Researcher: The target is nitrate reductase from Methylobacteriaceae, possibly one domain of it: MALFGRAPKPDAAARRRVEAWLRKAGGYGPDTAMSVSEIVCTDPACPGTETVVLLFPPGEKTRAVKIAGALDALSEADVAAALGQD

The starting nanobody is: EVQLVESGGGVVQPGGSLRLSCAASGFTLSRYAMYWYRQAAGIERELIAAIDRKGYPSYVDSVKGRFTISRDNSENTMYLQMNSLRAEDTGLYYCARDENEPGNISRPLFWLSWGQGTLVTVSS

This is the structural model for those sequences.
Amino acid sequence: MALFGRAPKPDAAARRRVEAWLRKAGGYGPDTAMSVSEIVCTDPACPGTETVVLLFPPGEKTRAVKIAGALDALSEADVAAALGQD
Amino acid sequence: EVQLVESGGGVVQPGGSLRLSCAASGFTLSRYAMYWYRQAAGIERELIAAIDRKGYPSYVDSVKGRFTISRDNSENTMYLQMNSLRAEDTGLYYCARDENEPGNISRPLFWLSWGQGTLVTVSS
């Protein structure tokens, strides 16, 4: 059986972890949609890879969370700090 | 005051092209990370493209190779060139700015500034 470049989404588990940590730390329920992306910052003054999460709470303004680091390298403490829990 | 005004939307046939503009006022656009999002009926907004402060673009897979994000610093305007448009590209297109000051990372949780959106309809 040939393995194609369509391997299962290896970052799906990392995304689920970060979303769960955001829901726990920020009190976001299942009705809050989340859009998770990684961006590469080429500015020497900022980290290379950042994780950006848009939060769409029903009936509320869109929030953004910017967390330094690649999605699969984030910890629960990183997420809590980004929400002002530290 | 920070303002973002999207324009350039319209009705286009499949395979057609449109160029969206995001005119910025109240800030220097090239000093911020900027984003294009879209929202089709019945679904959440989705990120489609970003351009960082140095002008490095990134794209989601569904638009890569068809859309080009760019900016013109002298006009303080960001653009989205959309080619090979498909019916699934129909939606309300928003530009957005990170509300943090350049180089300031003291506020990782923040609001995005959004424009009002410009409607793109791809239909025969």

Modeller: All the structures and binding outcomes we discuss are computed, and none is a measurement.

Researcher: Numbering each chain sequentially, the first step changes the binder's tyrosine 35 to tryptophan in CDR1 and serine 58 to leucine in CDR2. What happens?

Modeller: It ranks about level with the start, which remains the incumbent. The start has no reliable pose to compare against. In the variant, Trp35 rests on the target's Ile39, Val52 and Lys66, and Leu58 on the target's Ile39 and Cys41, without evident benefit.

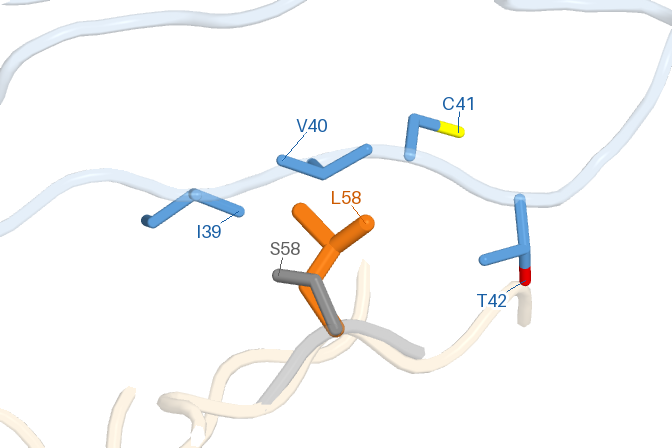
Serine 58 to leucine, with the old binder overlaid on the new pose, the old side chain gray, the new one orange and target residues Ile39 to Thr42 blue. In every panel, a dashed line is a polar contact in that particular model; only those that persist from model to model count as bonds in the text.

Researcher: What about leucine 109 to tyrosine, in CDR3?

Modeller: The ranking hardly moves, so the start stays. Tyr109 hydrogen-bonds to the target's Tyr28 and Arg63 and lies against its Arg63, Val65 and Leu83. Plausible contacts alone do not make a better design.

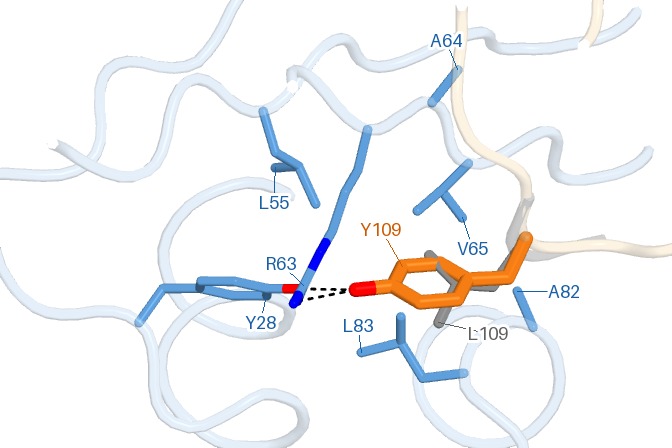
Leucine 109 to tyrosine, with target residues including Tyr28, Arg63, Val65 and Leu83.

Researcher: And tryptophan 111 to tyrosine, in the same loop?

Modeller: That is predicted to improve binding and becomes the incumbent. The binder now has a credible pose, with Tyr111 against the target's Lys61 and Arg63. Aromatic rings can lie along such long basic side chains, and the smaller ring may fit here more easily.

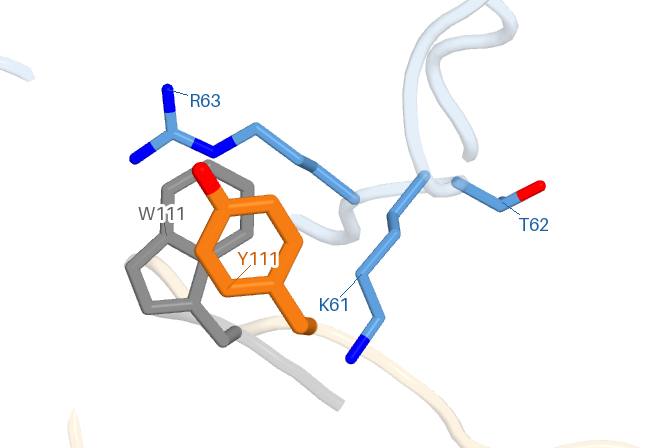
Tryptophan 111 to tyrosine, beside the target's Lys61, Thr62 and Arg63.

Researcher: Next come tyrosine 56 to arginine in CDR2 and proline 108 to glycine in CDR3.

Modeller: The pair ranks lower and is dropped. In the incumbent, Tyr56 touches the target's loop at Thr42, Asp43 and Pro44, while Pro108 meets the target's Ala82 and shares a backbone hydrogen bond with its Lys66. The variant has no dependable pose. Glycine may loosen a loop that proline holds in shape, but this step cannot separate the edits.

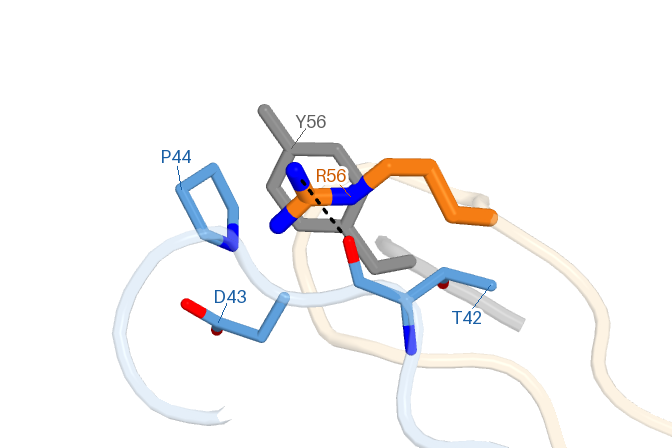
Tyrosine 56 to arginine, with the target's Thr42, Asp43 and Pro44.

Researcher: How does glutamate 99 to glutamine, in CDR3, fare?

Modeller: It comes out behind in the prediction, so glutamate stays. Glu99 forms a salt bridge with the target's Lys61, whereas Gln99 finds no lasting partner. The binder's Leu109 also loses touch with the target's Val65. Since glutamine is similar in size, the missing charge is the likely cause.

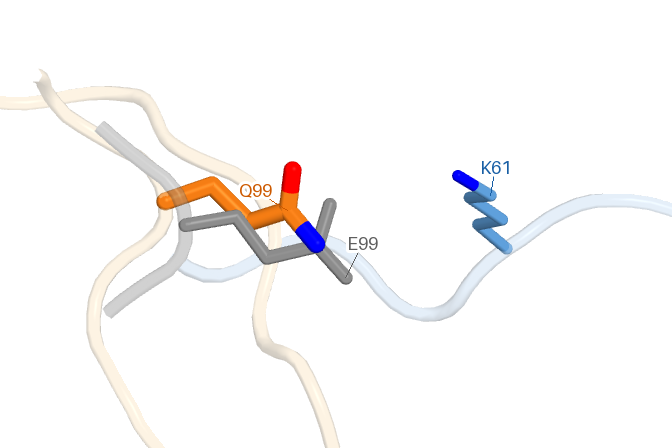
Glutamate 99 to glutamine, with the target's Lys61.

Researcher: What does proline 57 to leucine do in CDR2?

Modeller: It ranks higher and is carried forward. Pro57 already hydrogen-bonds through its backbone to the target's Thr42, but Leu57 pairs with that residue backbone to backbone, plausibly because leucine has the amide hydrogen that proline lacks. The neighbours shift too. The binder's Tyr56 trades the target's Thr42 for Cys46, and the binder's Tyr59 settles on that threonine. The target's Asp43 loses a salt bridge with the binder's Lys54, but also escapes the like charge of the binder's Asp52.

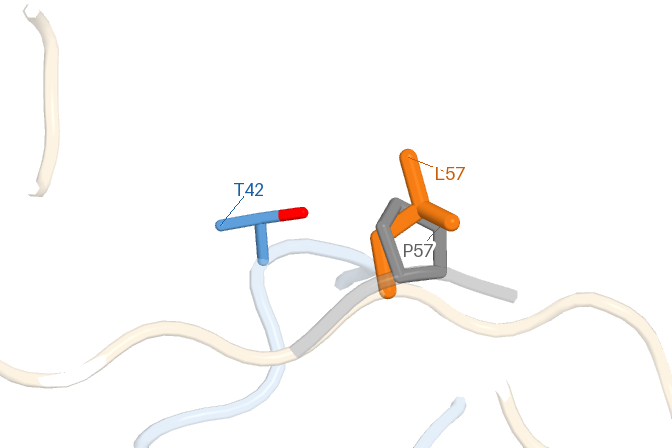
Proline 57 to leucine, beside the target's Thr42.

Researcher: Suppose tyrosine 56 to arginine now comes with asparagine 100 to arginine, in CDR3.

Modeller: Together they are expected to enhance affinity, and both join the incumbent. The contacts do not explain why. Arg56 touches the target's Asp43 and Cys46, as tyrosine does. Asn100 has no stable contact, and Arg100 sits near the target's Lys66, a like charge. Neither edit can take the credit alone, though the result casts suspicion on Gly108 in the earlier pairing.

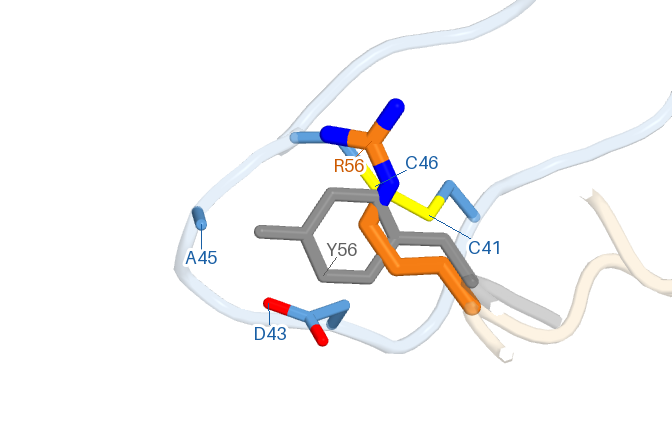
Tyrosine 56 to arginine, with the target's Cys41, Asp43, Ala45 and Cys46.

Researcher: What about glutamate 99 to tryptophan with tyrosine 111 to glutamine?

Modeller: That ranks far worse, and the incumbent holds. Trp99 only grazes the target's Lys61, with the salt bridge gone. Gln111 merely brushes the target's Lys61, Thr62 and Arg63, where tyrosine leans on both basic residues. Weakening both holds on this patch probably outweighs a new backbone bond between the binder's Leu112 and the target's Thr62.

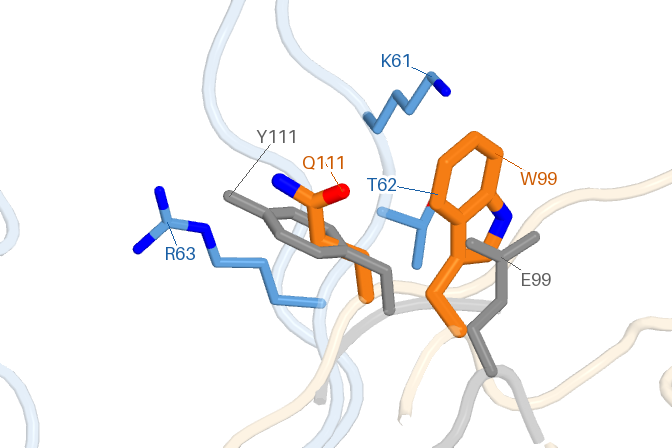
Tyrosine 111 to glutamine and glutamate 99 to tryptophan, with the target's Lys61, Thr62 and Arg63.

Researcher: And serine 58 to threonine, together with arginine 107 to alanine in CDR3?

Modeller: They are predicted to impair binding severely, and neither is kept. Thr58 retains serine's contacts with the target's Ile39 and Cys41 and adds Val40. Ala107 loses arginine's faint touch on the target's Gln85, which the binder's Pro108 also leaves, while the binder's Trp114 reaches the target's Thr62. These modest changes do not account for so large a drop or show which edit causes it.

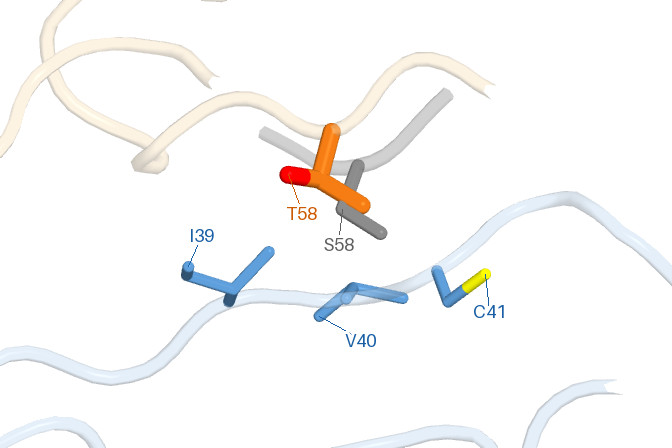
Serine 58 to threonine, beside the target's Ile39, Val40 and Cys41.

Researcher: What happens with leucine 109 to glutamate?

Modeller: It ranks lower, so leucine stays. Leu109 lies against the target's Arg63 and Leu83. Glutamate keeps both and adds a salt bridge to that arginine, a hydrogen bond to the target's Tyr28 and contact with its Val65, although the binder's Pro108 parts from the target's Gln85. Stripping water from a carboxylate in this partly hydrophobic spot may cost more than the new bonds repay.

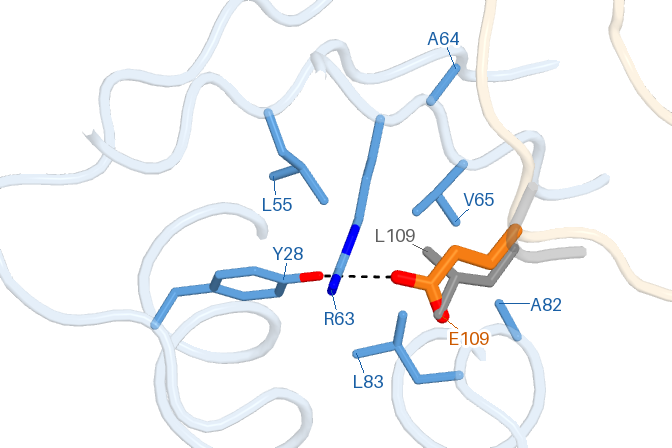
Leucine 109 to glutamate, with target residues including Tyr28, Arg63, Val65 and Leu83.

Researcher: And next door, phenylalanine 110 to glutamine?

Modeller: This comes out far behind in the prediction and is set aside. The backbone bond to the target's Ala64 survives, but the ring's packing against that alanine and the target's Lys66 disappears. The binder's Pro108 loses its bond to that lysine and its contact with the target's Ala82. The binder's Arg100 moves clear of the lysine, and its Leu112 and Trp114 engage the target's Thr62, apparently without compensating. The ring seems to seat CDR3 on this strand.

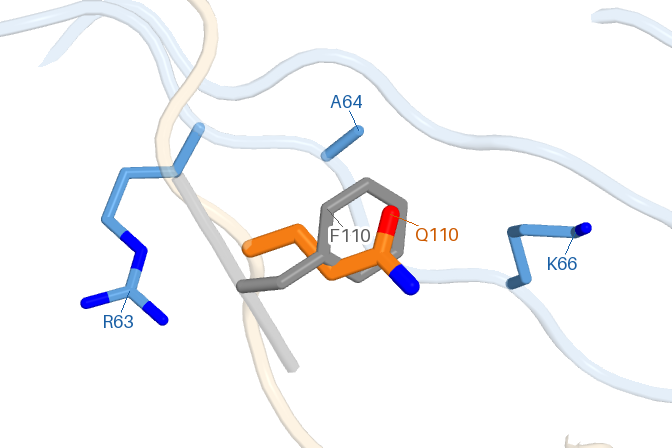
Phenylalanine 110 to glutamine, with the target's Arg63, Ala64 and Lys66.

Researcher: How about leucine 29 to isoleucine in CDR1, with serine 106 to glycine in CDR3?

Modeller: The ranking is essentially unchanged, and the incumbent stays. Neither position keeps up a contact with the target before or after, which probably explains the tolerance.

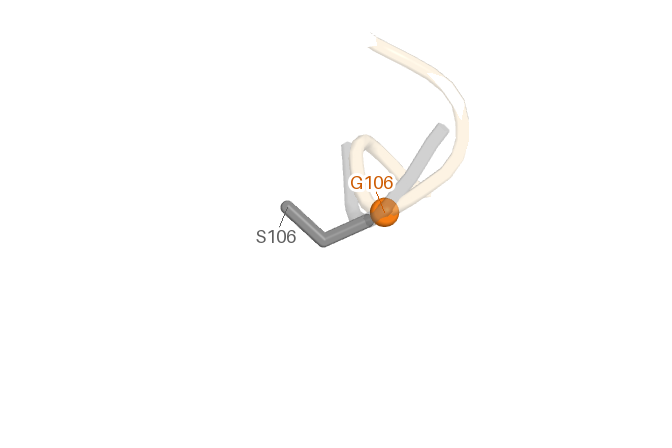
Serine 106 to glycine, with no target residue near enough to draw.

Researcher: What of tyrosine 59 to phenylalanine, in CDR2?

Modeller: It roughly ties with the incumbent and is not adopted. Both residues pair their backbone with the target's Val40 and rest on its Thr42, so the hydroxyl looks dispensable. The binder's Tyr111 also gains a hydrogen bond to the target's Arg63, with no evident net benefit.

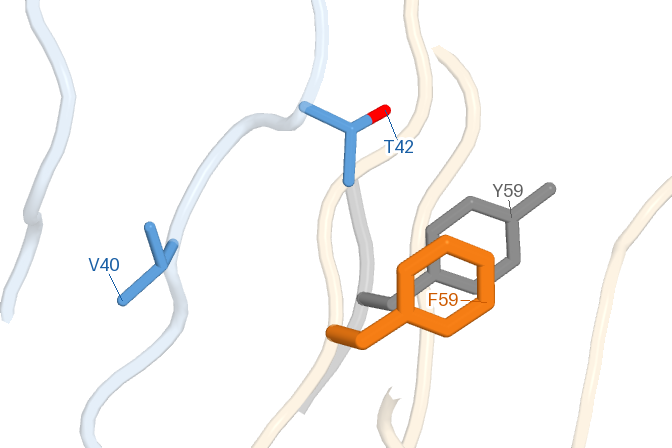
Tyrosine 59 to phenylalanine, beside the target's Val40 and Thr42.

Researcher: And arginine 56 to serine?

Modeller: Predicted binding is about the same, so arginine remains. Serine gives up the target's Cys46 but stays against its Asp43 and hydrogen-bonds to it. A positive charge therefore seems unnecessary here.

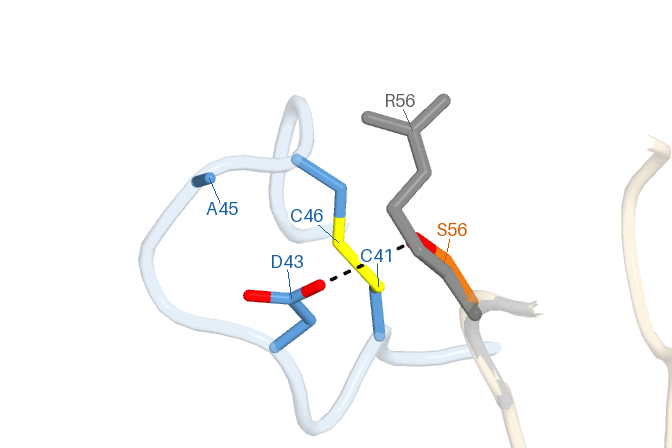
Arginine 56 to serine, with the target's Cys41, Asp43, Ala45 and Cys46.

Researcher: What does phenylalanine 110 to glycine do?

Modeller: It is expected to reduce affinity sharply, and phenylalanine stays. As with glutamine, the backbone bond to the target's Ala64 persists while the packing against its Ala64 and Lys66 vanishes. The binder's Leu112 and Trp114 again pick up the target's Thr62, and the binder's Pro108 leaves the target's Gln85. Both replacements point to the ring as what matters.

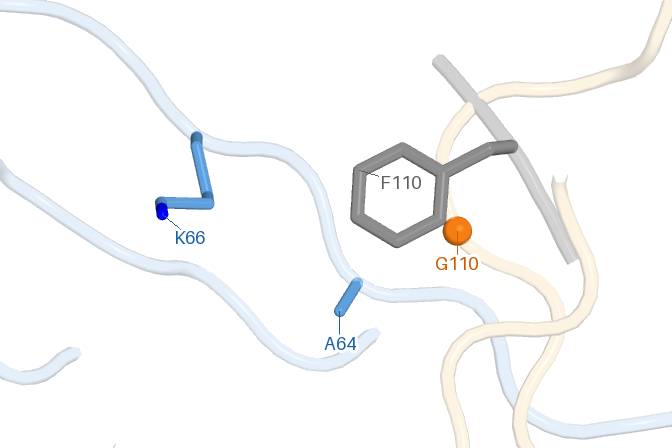
Phenylalanine 110 to glycine, with the target's Ala64 and Lys66.

Researcher: And tyrosine 111 to arginine?

Modeller: It ranks worse, leaving the incumbent in place. Arg111 still touches the target's Lys61, but tyrosine's packing against the target's Arg63 gives way to two positive charges close together, which probably repel. The binder's Pro108 also loses the target's Gln85.

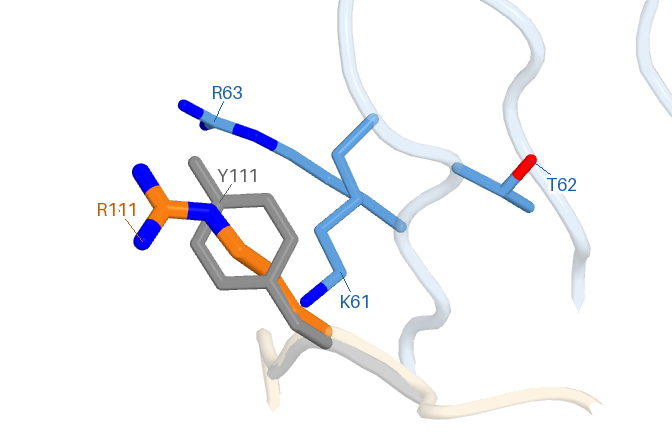
Tyrosine 111 to arginine, with the target's Lys61, Thr62 and Arg63.

Researcher: Which design is best overall?

Modeller: The one carrying tryptophan 111 to tyrosine, proline 57 to leucine, tyrosine 56 to arginine and asparagine 100 to arginine. It ranks far higher than the start, and its interface is predicted with confidence: EVQLVESGGGVVQPGGSLRLSCAASGFTLSRYAMYWYRQAAGIERELIAAIDRKGRLSYVDSVKGRFTISRDNSENTMYLQMNSLRAEDTGLYYCARDEREPGNISRPLFYLSWGQGTLVTVSS

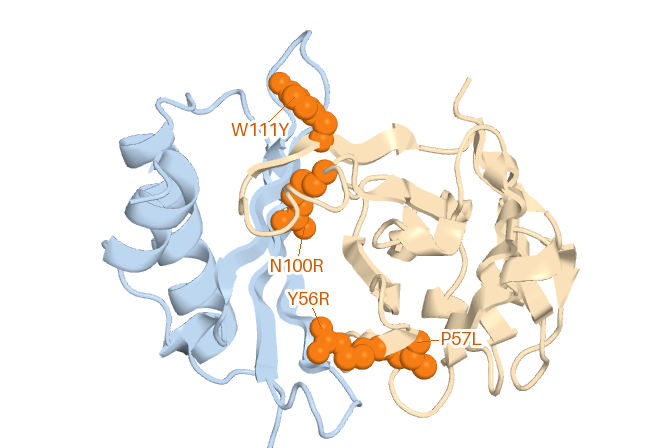
The whole final complex, with the target pale blue, the binder pale orange and the side chains that differ from the start as orange spheres.

Researcher: So what does this target want from a binder?

Modeller: The predictions favor backbone pairing along two stretches. In CDR3, the binder's Pro108 and Phe110 bond to the target's Lys66 and Ala64. Here they favor an aromatic ring at 110 and probably proline at 108, along with an acid at 99 for the target's Lys61 and tyrosine at 111 against its Lys61 and Arg63. Binder position 109 seems to suit an uncharged, largely hydrophobic side chain.

In CDR2, the binder's Leu57 and Tyr59 pair with the target's Thr42 and Val40. Leucine is preferred to proline at 57, tyrosine or phenylalanine serves at 59, and arginine or serine at 56. The binder's framework adds contacts that no edit tests directly, including Tyr37 and Trp114 on the target's Leu54, and Leu47 on the target's Ile39 and Val52.

The predictions argue against removing the binder's ring at 110, neutralizing 99, or placing glutamate at 109 or arginine at 111. Its Ser58 and Arg107 are safest kept, since changing them together ranks far lower.